Biochemist: What are the two sequences?

Structural biologist: The target is a bacterial CopZ zinc binding domain-containing protein: MSQFKTCPACGKIWLLRENFLKDAELSLVGYNVNFKQLELGLFLFNHTCGTTLAIPAGQFFDMYRGTIPAERMTDTPYCERHCKFQEDLSRCPVPCECAFVREIIQIIRNYPRGQRDLAPQG

The starting binder is a nanobody, numbered sequentially rather than by an antibody scheme: QVQLVESGGGLVQAGGSLRLSCAASGSSFSLYRAGWYRQAPGKQRELVAAIFSSGFANYADSVKGRFTLSRDNAKNTVYLQMNSLKPEDTAVYYCNVRSDRGYWGQGTQVTVSS

Modelled complex:
Amino acid sequence: MSQFKTCPACGKIWLLRENFLKDAELSLVGYNVNFKQLELGLFLFNHTCGTTLAIPAGQFFDMYRGTIPAERMTDTPYCERHCKFQEDLSRCPVPCECAFVREIIQIIRNYPRGQRDLAPQG
Amino acid sequence: QVQLVESGGGLVQAGGSLRLSCAASGSSFSLYRAGWYRQAPGKQRELVAAIFSSGFANYADSVKGRFTLSRDNAKNTVYLQMNSLKPEDTAVYYCNVRSDRGYWGQGTQVTVSS
């Protein structure tokens, strides 16, 4: 019986992905792109215990329901360079293969949550 | 460099089935993502189905439940099983794979008669 994630700092356990996504103690703060294999990129979550958790982006790919362009626009003049900055969680408006991961970011950011804790700066 | 050989297209009556194959050959075969796109006359090329090396498969809404994408890593081949075909599935189907870069096949015609 494998857990979805265990916090290495405070020991909190999330048995299911749904438990993780609903937890108001977590906030998505970064996305570290793996340009060779998009599923191996890392979503970075701050936890209220003070640590940052990294989870492979591929563990969320099934949440996406739209189309995926075949072409990569990375390093072309059309690329808005969102994937170059870890803290950039913006949608990508360019028809790039990478853009669907940024739609997943929005799904995660807007996921229905339970009870909220202290503000991140608290 | 990767070369793609597509096969399995043809003419079929509505309600029938076809199986498309795409065999990848070349000096390097770490296929990160493989799949099929299609283009009907006068329309833009659209995703049909793609599968990542993780096993996640993404299907167009119009084909979900009717088409199944699979891969055989030993043969470096991707298959698209197309069941319950409809006239609107008529298009040129293009194999697309990503390894070090994206590669396209030449396309194979699928024609579904009513």

Biochemist: And the site?

Structural biologist: It includes the target's helical Glu39, Phe61, Glu97 and Phe100, and its loop residues Phe35 to Gln37 and Arg65 to Arg72. All structures, and all verdicts on whether binding rises, falls or holds, are computed rather than measured. Each round edits the best binder so far, the reference, and is compared with it.

Biochemist: Round 1 changes serine 30 to glutamate, in CDR1. What does the serine touch?

Structural biologist: Nothing on the target consistently. The edit is predicted to be tolerated, ranking about level. Glutamate finds no partner either, and the reference stays.

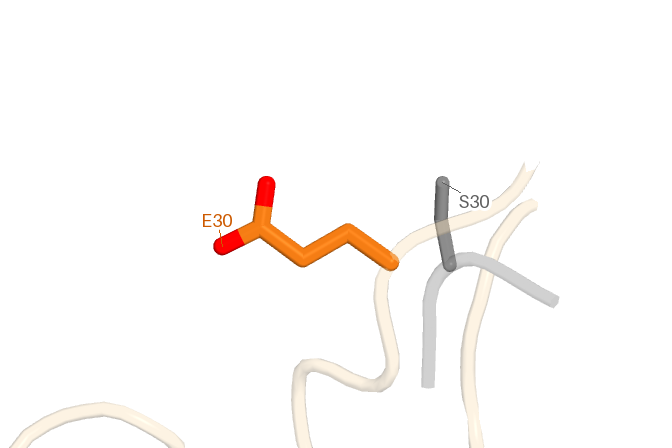
Serine 30 to glutamate, with no target residue close enough to draw; close-ups show old side chains gray, new ones orange and target residues blue. The close-ups each come from a single predicted structure, whose polar contacts are dashed; a bond that most other predictions lack is treated as absent in the text.

Biochemist: Round 2 is arginine 33 to histidine, also in CDR1.

Structural biologist: The arginine lies against the target's Glu97 and forms a salt bridge with it. Histidine ranks far lower, and no reliable binding arrangement emerges. Shorter and mostly neutral, it probably cannot replace that charge pair.

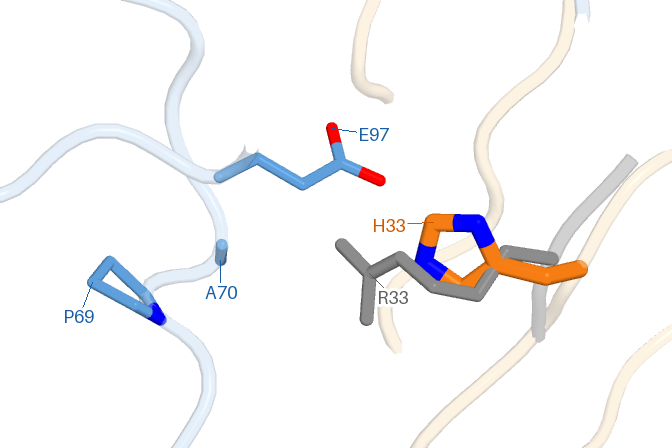
Arginine 33 to histidine, overlaid on the reference pose near target Pro69, Ala70 and Glu97.

Biochemist: What about arginine 33 to aspartate in round 3?

Structural biologist: The same salt bridge is at stake. This is computed to be highly unfavorable, again with uncertain docking. An acid facing the target's Glu97 would presumably turn attraction into repulsion.

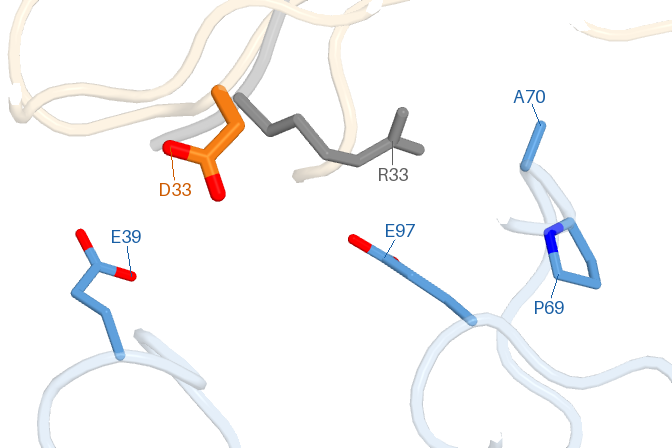
Aspartate replacing arginine 33, overlaid on the reference pose near target Glu39, Ala70 and Glu97.

Biochemist: Round 4 combines phenylalanine 56 to isoleucine, asparagine 58 to leucine and glycine 102 to threonine.

Structural biologist: In CDR2, Phe56 rests on the target's Phe61 and Asp62, while Asn58 hydrogen-bonds to the target's Gly66 backbone and touches its Ile68. Gly102, in CDR3, has no steady partner. The combination ranks far higher and becomes the reference.

Ile56 now meets target Gly58 and Phe61, Leu58 meets Phe61 and Phe100, and Thr102 grazes Ala70 and Glu71. The binder's Ser54 gains a backbone hydrogen bond to Glu39 and its Asp61 a salt bridge to Arg65, though its Phe52 leaves Ile68. Covering the aromatic patch with aliphatic side chains plausibly helps, but no single edit can be credited.

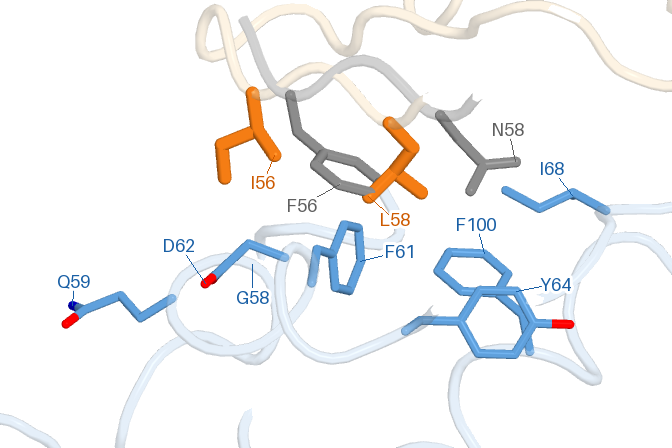
Asparagine 58 to leucine and phenylalanine 56 to isoleucine, with target Gly58, Phe61, Ile68 and Phe100.

Biochemist: Round 5 takes tyrosine 32 to proline, in CDR1.

Structural biologist: The ring leans on the target's Lys36 and Gln37. Losing it is predicted to be very damaging. Proline only brushes Lys36, so it likely covers too little surface and may constrain the loop.

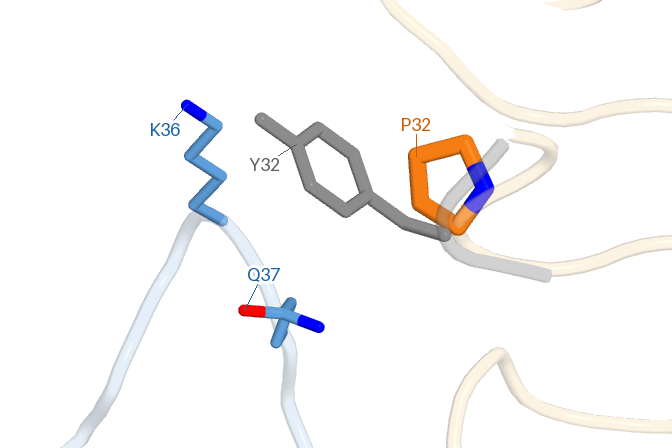
Tyrosine 32 to proline, beside target Lys36 and Gln37.

Biochemist: And leucine 31 to isoleucine, next door, in round 6?

Structural biologist: Leu31 has no lasting target contact. The variant ranks lower. Isoleucine has none either, but the binder's Tyr32, Phe52 and Trp104 lose contacts with Lys36, Phe100 and Glu71, respectively. Branching near the backbone may shift the loop.

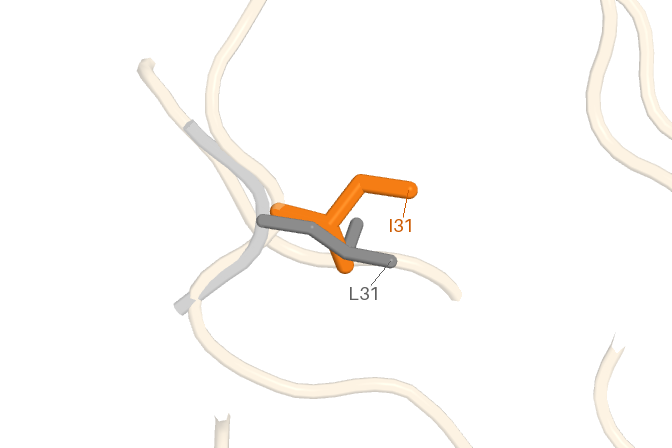
Leucine 31 to isoleucine, with no target residue close enough to draw.

Biochemist: Round 7 is alanine 57 to isoleucine, in CDR2.

Structural biologist: The alanine does not engage the target. The edit is computed to be unfavorable. Isoleucine stays unengaged, and although the framework gains contacts with target Ile68 and Ala70, the binder loses Arg33's packing against Glu97, Phe52's against Phe100 and Tyr37's hydrogen bond to Ile68. Extra bulk perhaps changes how the nanobody sits.

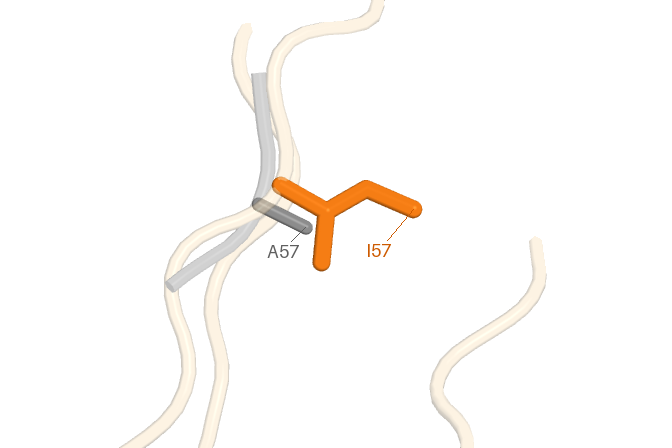
Alanine 57 to isoleucine, with no target residue near enough to show.

Biochemist: Round 8 brings tyrosine 32 to glutamine, arginine 33 to threonine and threonine 102 to proline.

Structural biologist: The old residues touch, in order, the target's Lys36 and Gln37, its Glu97 and, faintly, its Ala70 and Glu71. The set ranks far lower, without a dependable model of the complex. Losing Arg33 might suffice, but the effects cannot be separated.

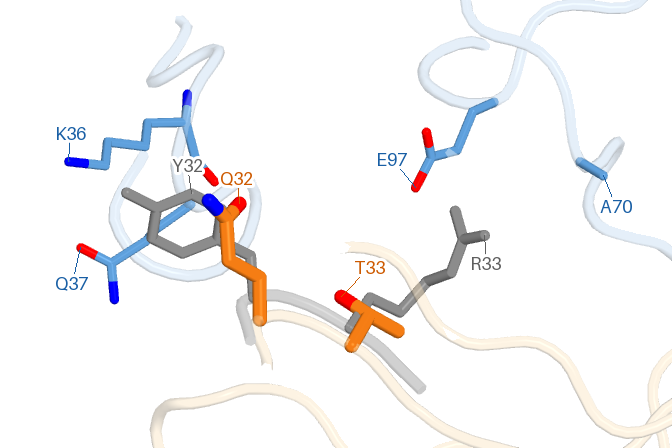
Arginine 33 to threonine and tyrosine 32 to glutamine, with target Lys36, Gln37, Ala70 and Glu97.

Biochemist: Round 9 returns to serine 30 to glutamate.

Structural biologist: The serine still has no steady partner. On this background the edit is predicted to be advantageous, and it is carried forward. Glutamate makes no stable contact, so the contacts do not explain the gain.

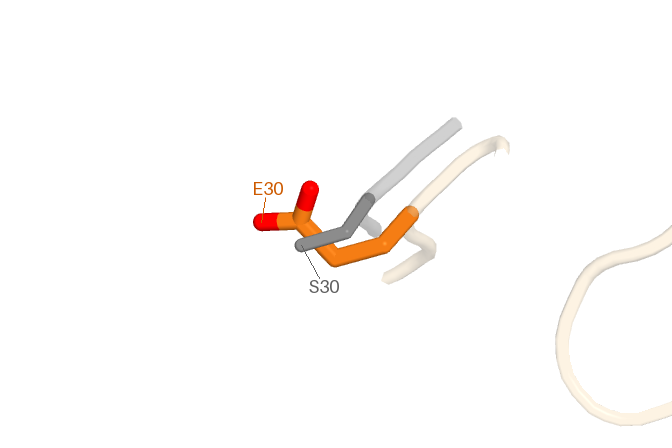
Serine 30 to glutamate, with no target residue within drawing range.

Biochemist: Round 10 changes serine 53 to methionine, in CDR2.

Structural biologist: The serine hydrogen-bonds to the target's Gln37 and Glu39, and its backbone also bonds to Glu39. Methionine ranks higher and joins the reference. It keeps the backbone bond and lies against Gln37. That packing apparently outweighs the lost side-chain bonds and the loss of binder Trp104's bond to Glu71.

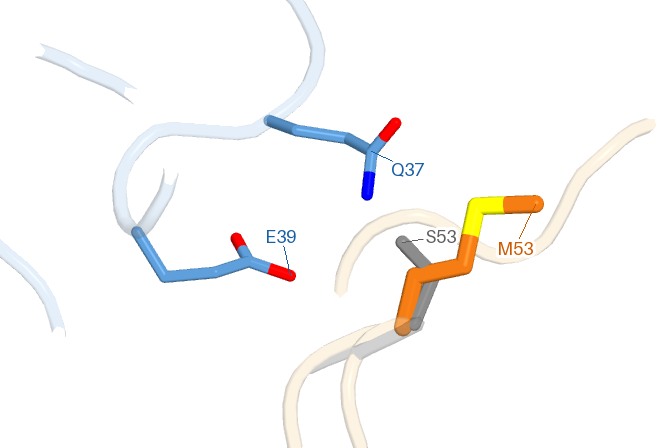
Serine 53 to methionine, beside target Gln37 and Glu39.

Biochemist: What happens with arginine 33 to phenylalanine in round 11?

Structural biologist: The arginine now bonds to the target's Ala70 backbone as well as pairing with Glu97. The swap is predicted to be severely damaging, leaving the binder's placement unresolved. A phenyl ring supplies neither charge nor a hydrogen-bond donor, which probably explains it.

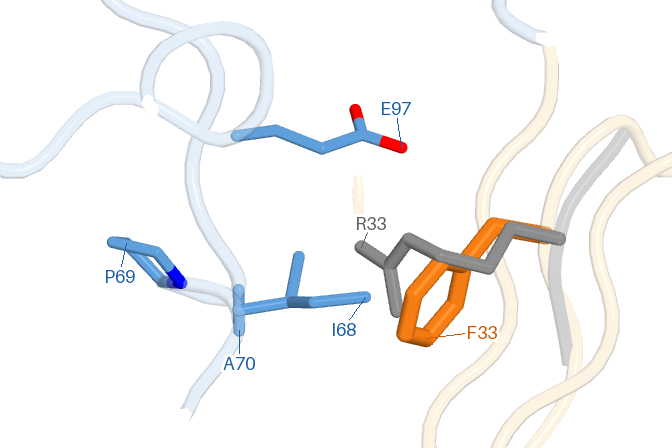
Arginine 33 to phenylalanine, overlaid on the reference pose near target Ile68, Ala70 and Glu97.

Biochemist: Round 12 groups tyrosine 32 to glutamine, arginine 33 to tyrosine and serine 54 to tyrosine.

Structural biologist: Tyr32 and Arg33 have the partners just described, and Ser54, in CDR2, holds the target's Glu39 through backbone and side chain. The trio is computed to be strongly unfavorable, with no trustworthy docking. Any of these edits could contribute.

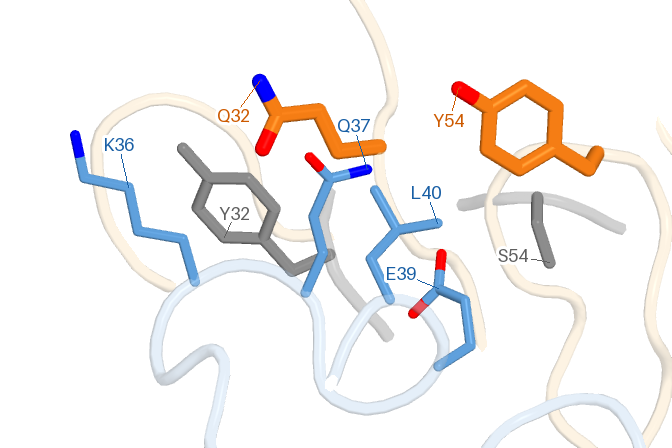
Serine 54 to tyrosine and tyrosine 32 to glutamine, with target Lys36, Gln37 and Glu39.

Biochemist: Round 13 is arginine 33 to asparagine.

Structural biologist: Again the arginine links target Ala70 and Glu97. Asparagine ranks far lower. It hydrogen-bonds to Glu97, but the salt bridge is gone, the binder's Arg98 loses its own bridge to Glu97, and its Thr102 stops packing against Glu71. Polarity without length and positive charge seems insufficient.

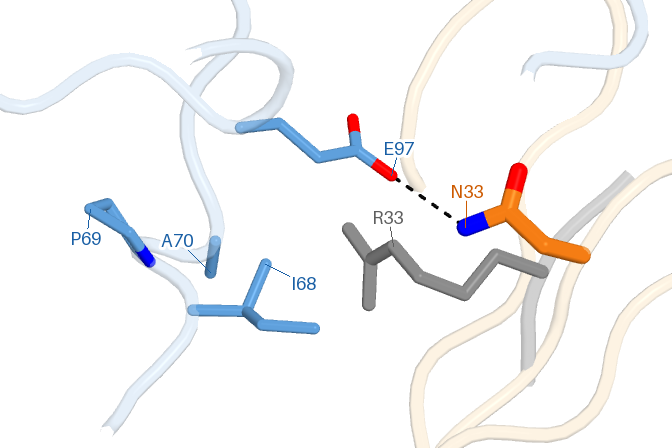
Arginine 33 to asparagine, near target Ile68, Ala70 and Glu97.

Biochemist: And serine 54 to histidine in round 14?

Structural biologist: The serine nestles against the target's Glu39, with backbone and side-chain hydrogen bonds. The edit is predicted to be very damaging. Histidine still touches and bonds to Glu39, and binder Trp104 regains Glu71, but the backbone bond disappears. The ring may be too large for that close approach.

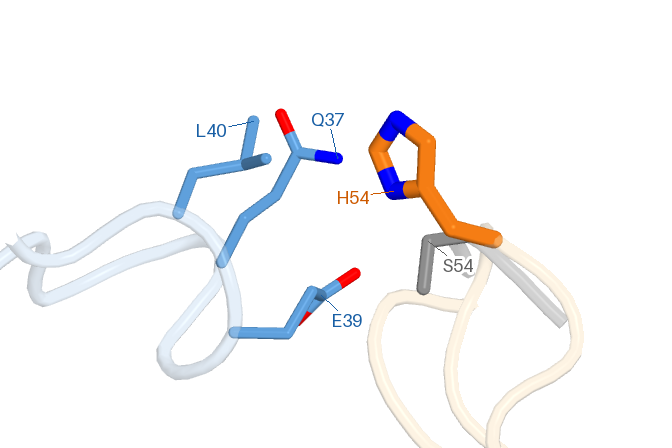
Serine 54 to histidine, with target Gln37, Glu39 and Leu40.

Biochemist: Round 15 takes threonine 102 to histidine.

Structural biologist: In this reference, the threonine hydrogen-bonds to the target's Ala70 backbone and to Glu71, which it also rests against. The variant ranks far lower and cannot be placed with confidence. Histidine likely fits poorly where a compact hydroxyl group serves.

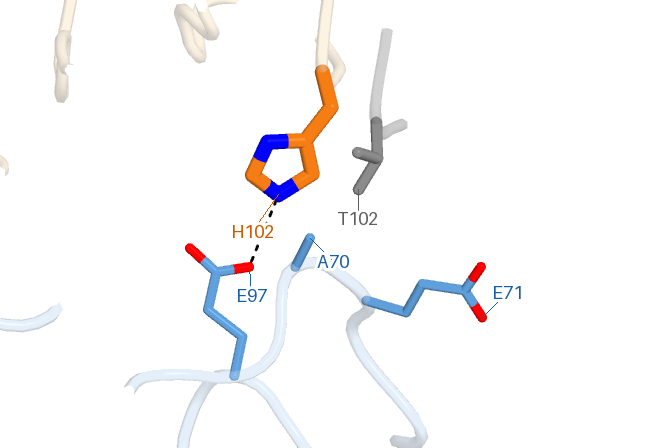
Threonine 102 to histidine, near target Ala70, Glu71 and Glu97.

Biochemist: Round 16 is methionine 53 to asparagine.

Structural biologist: Methionine lies along the target's Gln37, with its backbone bonded to Glu39. The edit is computed to be highly unfavorable. The backbone bond survives, but the Gln37 packing goes, as does binder Arg98's bond to the Lys36 backbone. Together with serine, this suggests a long nonpolar chain suits the position better than a short polar one.

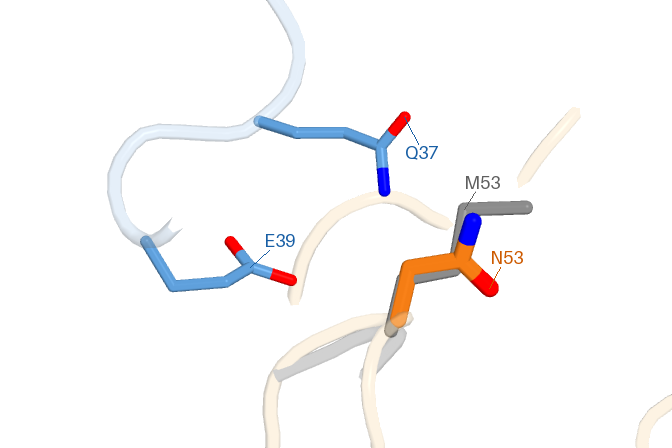
Methionine 53 to asparagine, beside target Gln37 and Glu39.

Biochemist: What about leucine 58 to glutamate in round 17?

Structural biologist: Leucine sits among the target's Phe61, Ile68 and Phe100. Glutamate is predicted to be severely damaging, and no convincing complex forms. Burying a charge in that hydrophobic patch is probably costly.

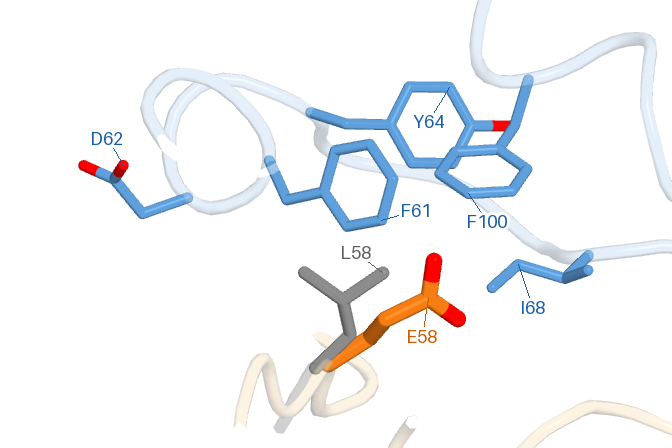
Leucine 58 to glutamate, overlaid on the reference pose near target Phe61, Ile68 and Phe100.

Biochemist: Round 18 changes tyrosine 32 to aspartate.

Structural biologist: The tyrosine still covers target Lys36 and Gln37. Aspartate ranks far lower. It touches Gln37 but sits near the like-charged Glu39, while the binder's Phe52 slips off Leu38 and its Arg98 loses contacts with Lys36 and Glu97. Repulsion may compound the loss of the ring.

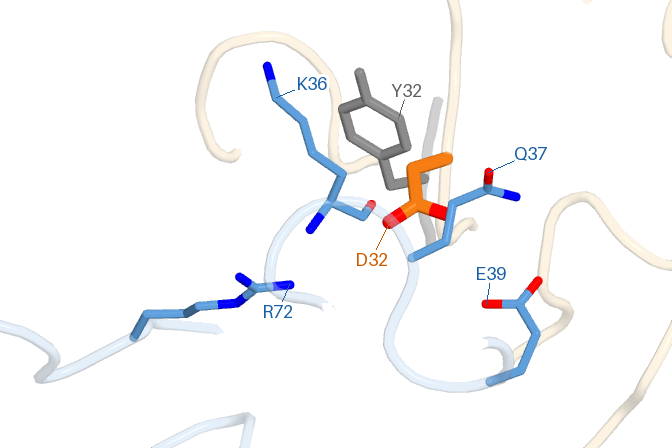
Tyrosine 32 to aspartate, with target Lys36, Gln37, Glu39 and Arg72.

Biochemist: And tyrosine 32 to glycine in round 19?

Structural biologist: The same Lys36 and Gln37 packing is in question. This is computed to be strongly unfavorable. Glycine has no steady target contact, and the binder's Phe52, Ile56 and Arg98 lose hold of Leu38, Glu39 and Lys36, respectively. With proline and aspartate, that points to the missing ring as the shared problem.

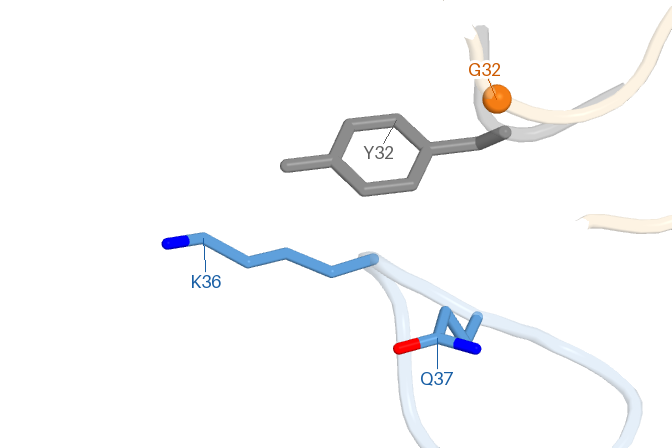
Tyrosine 32 to glycine, beside target Lys36 and Gln37.

Biochemist: Which design is best overall?

Structural biologist: The reference from round 10, carrying Glu30, Met53, Ile56, Leu58 and Thr102. It ranks far higher than the start, with a confidently predicted interface: QVQLVESGGGLVQAGGSLRLSCAASGSSFELYRAGWYRQAPGKQRELVAAIFMSGIALYADSVKGRFTLSRDNAKNTVYLQMNSLKPEDTAVYYCNVRSDRTYWGQGTQVTVSS

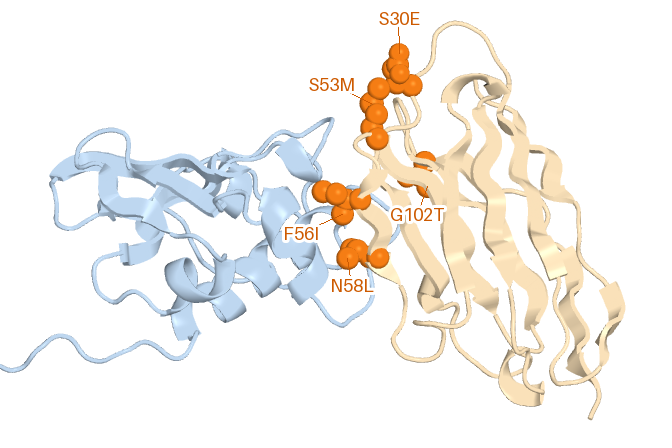
The final complex, target pale blue and binder pale orange, with side chains that differ from the start as orange spheres.

Biochemist: So what does this target want from a binder?

Structural biologist: The predictions favor a long, positive side chain at binder position 33, where Arg33 joins Arg98 in pairing with the target's Glu97. They favor hydrophobic Phe52, Ile56 and Leu58 over the patch formed by target Phe61, Ile68 and Phe100. The target's Lys36 to Glu39 stretch suits Tyr32's ring, Met53's long nonpolar chain and a small Ser54, while its Ala70 and Glu71 suit Thr102's compact hydroxyl. The framework's Tyr37, Leu47 and Trp104 line the same target loop, though none is varied here.

The predictions argue against replacing Arg33, shrinking 32 or 53, placing acids at 32 or 58, and putting rings at 54 or 102. Even positions without direct contact need care: Glu30 is favored in the later background, whereas isoleucine at 31 or 57 is not.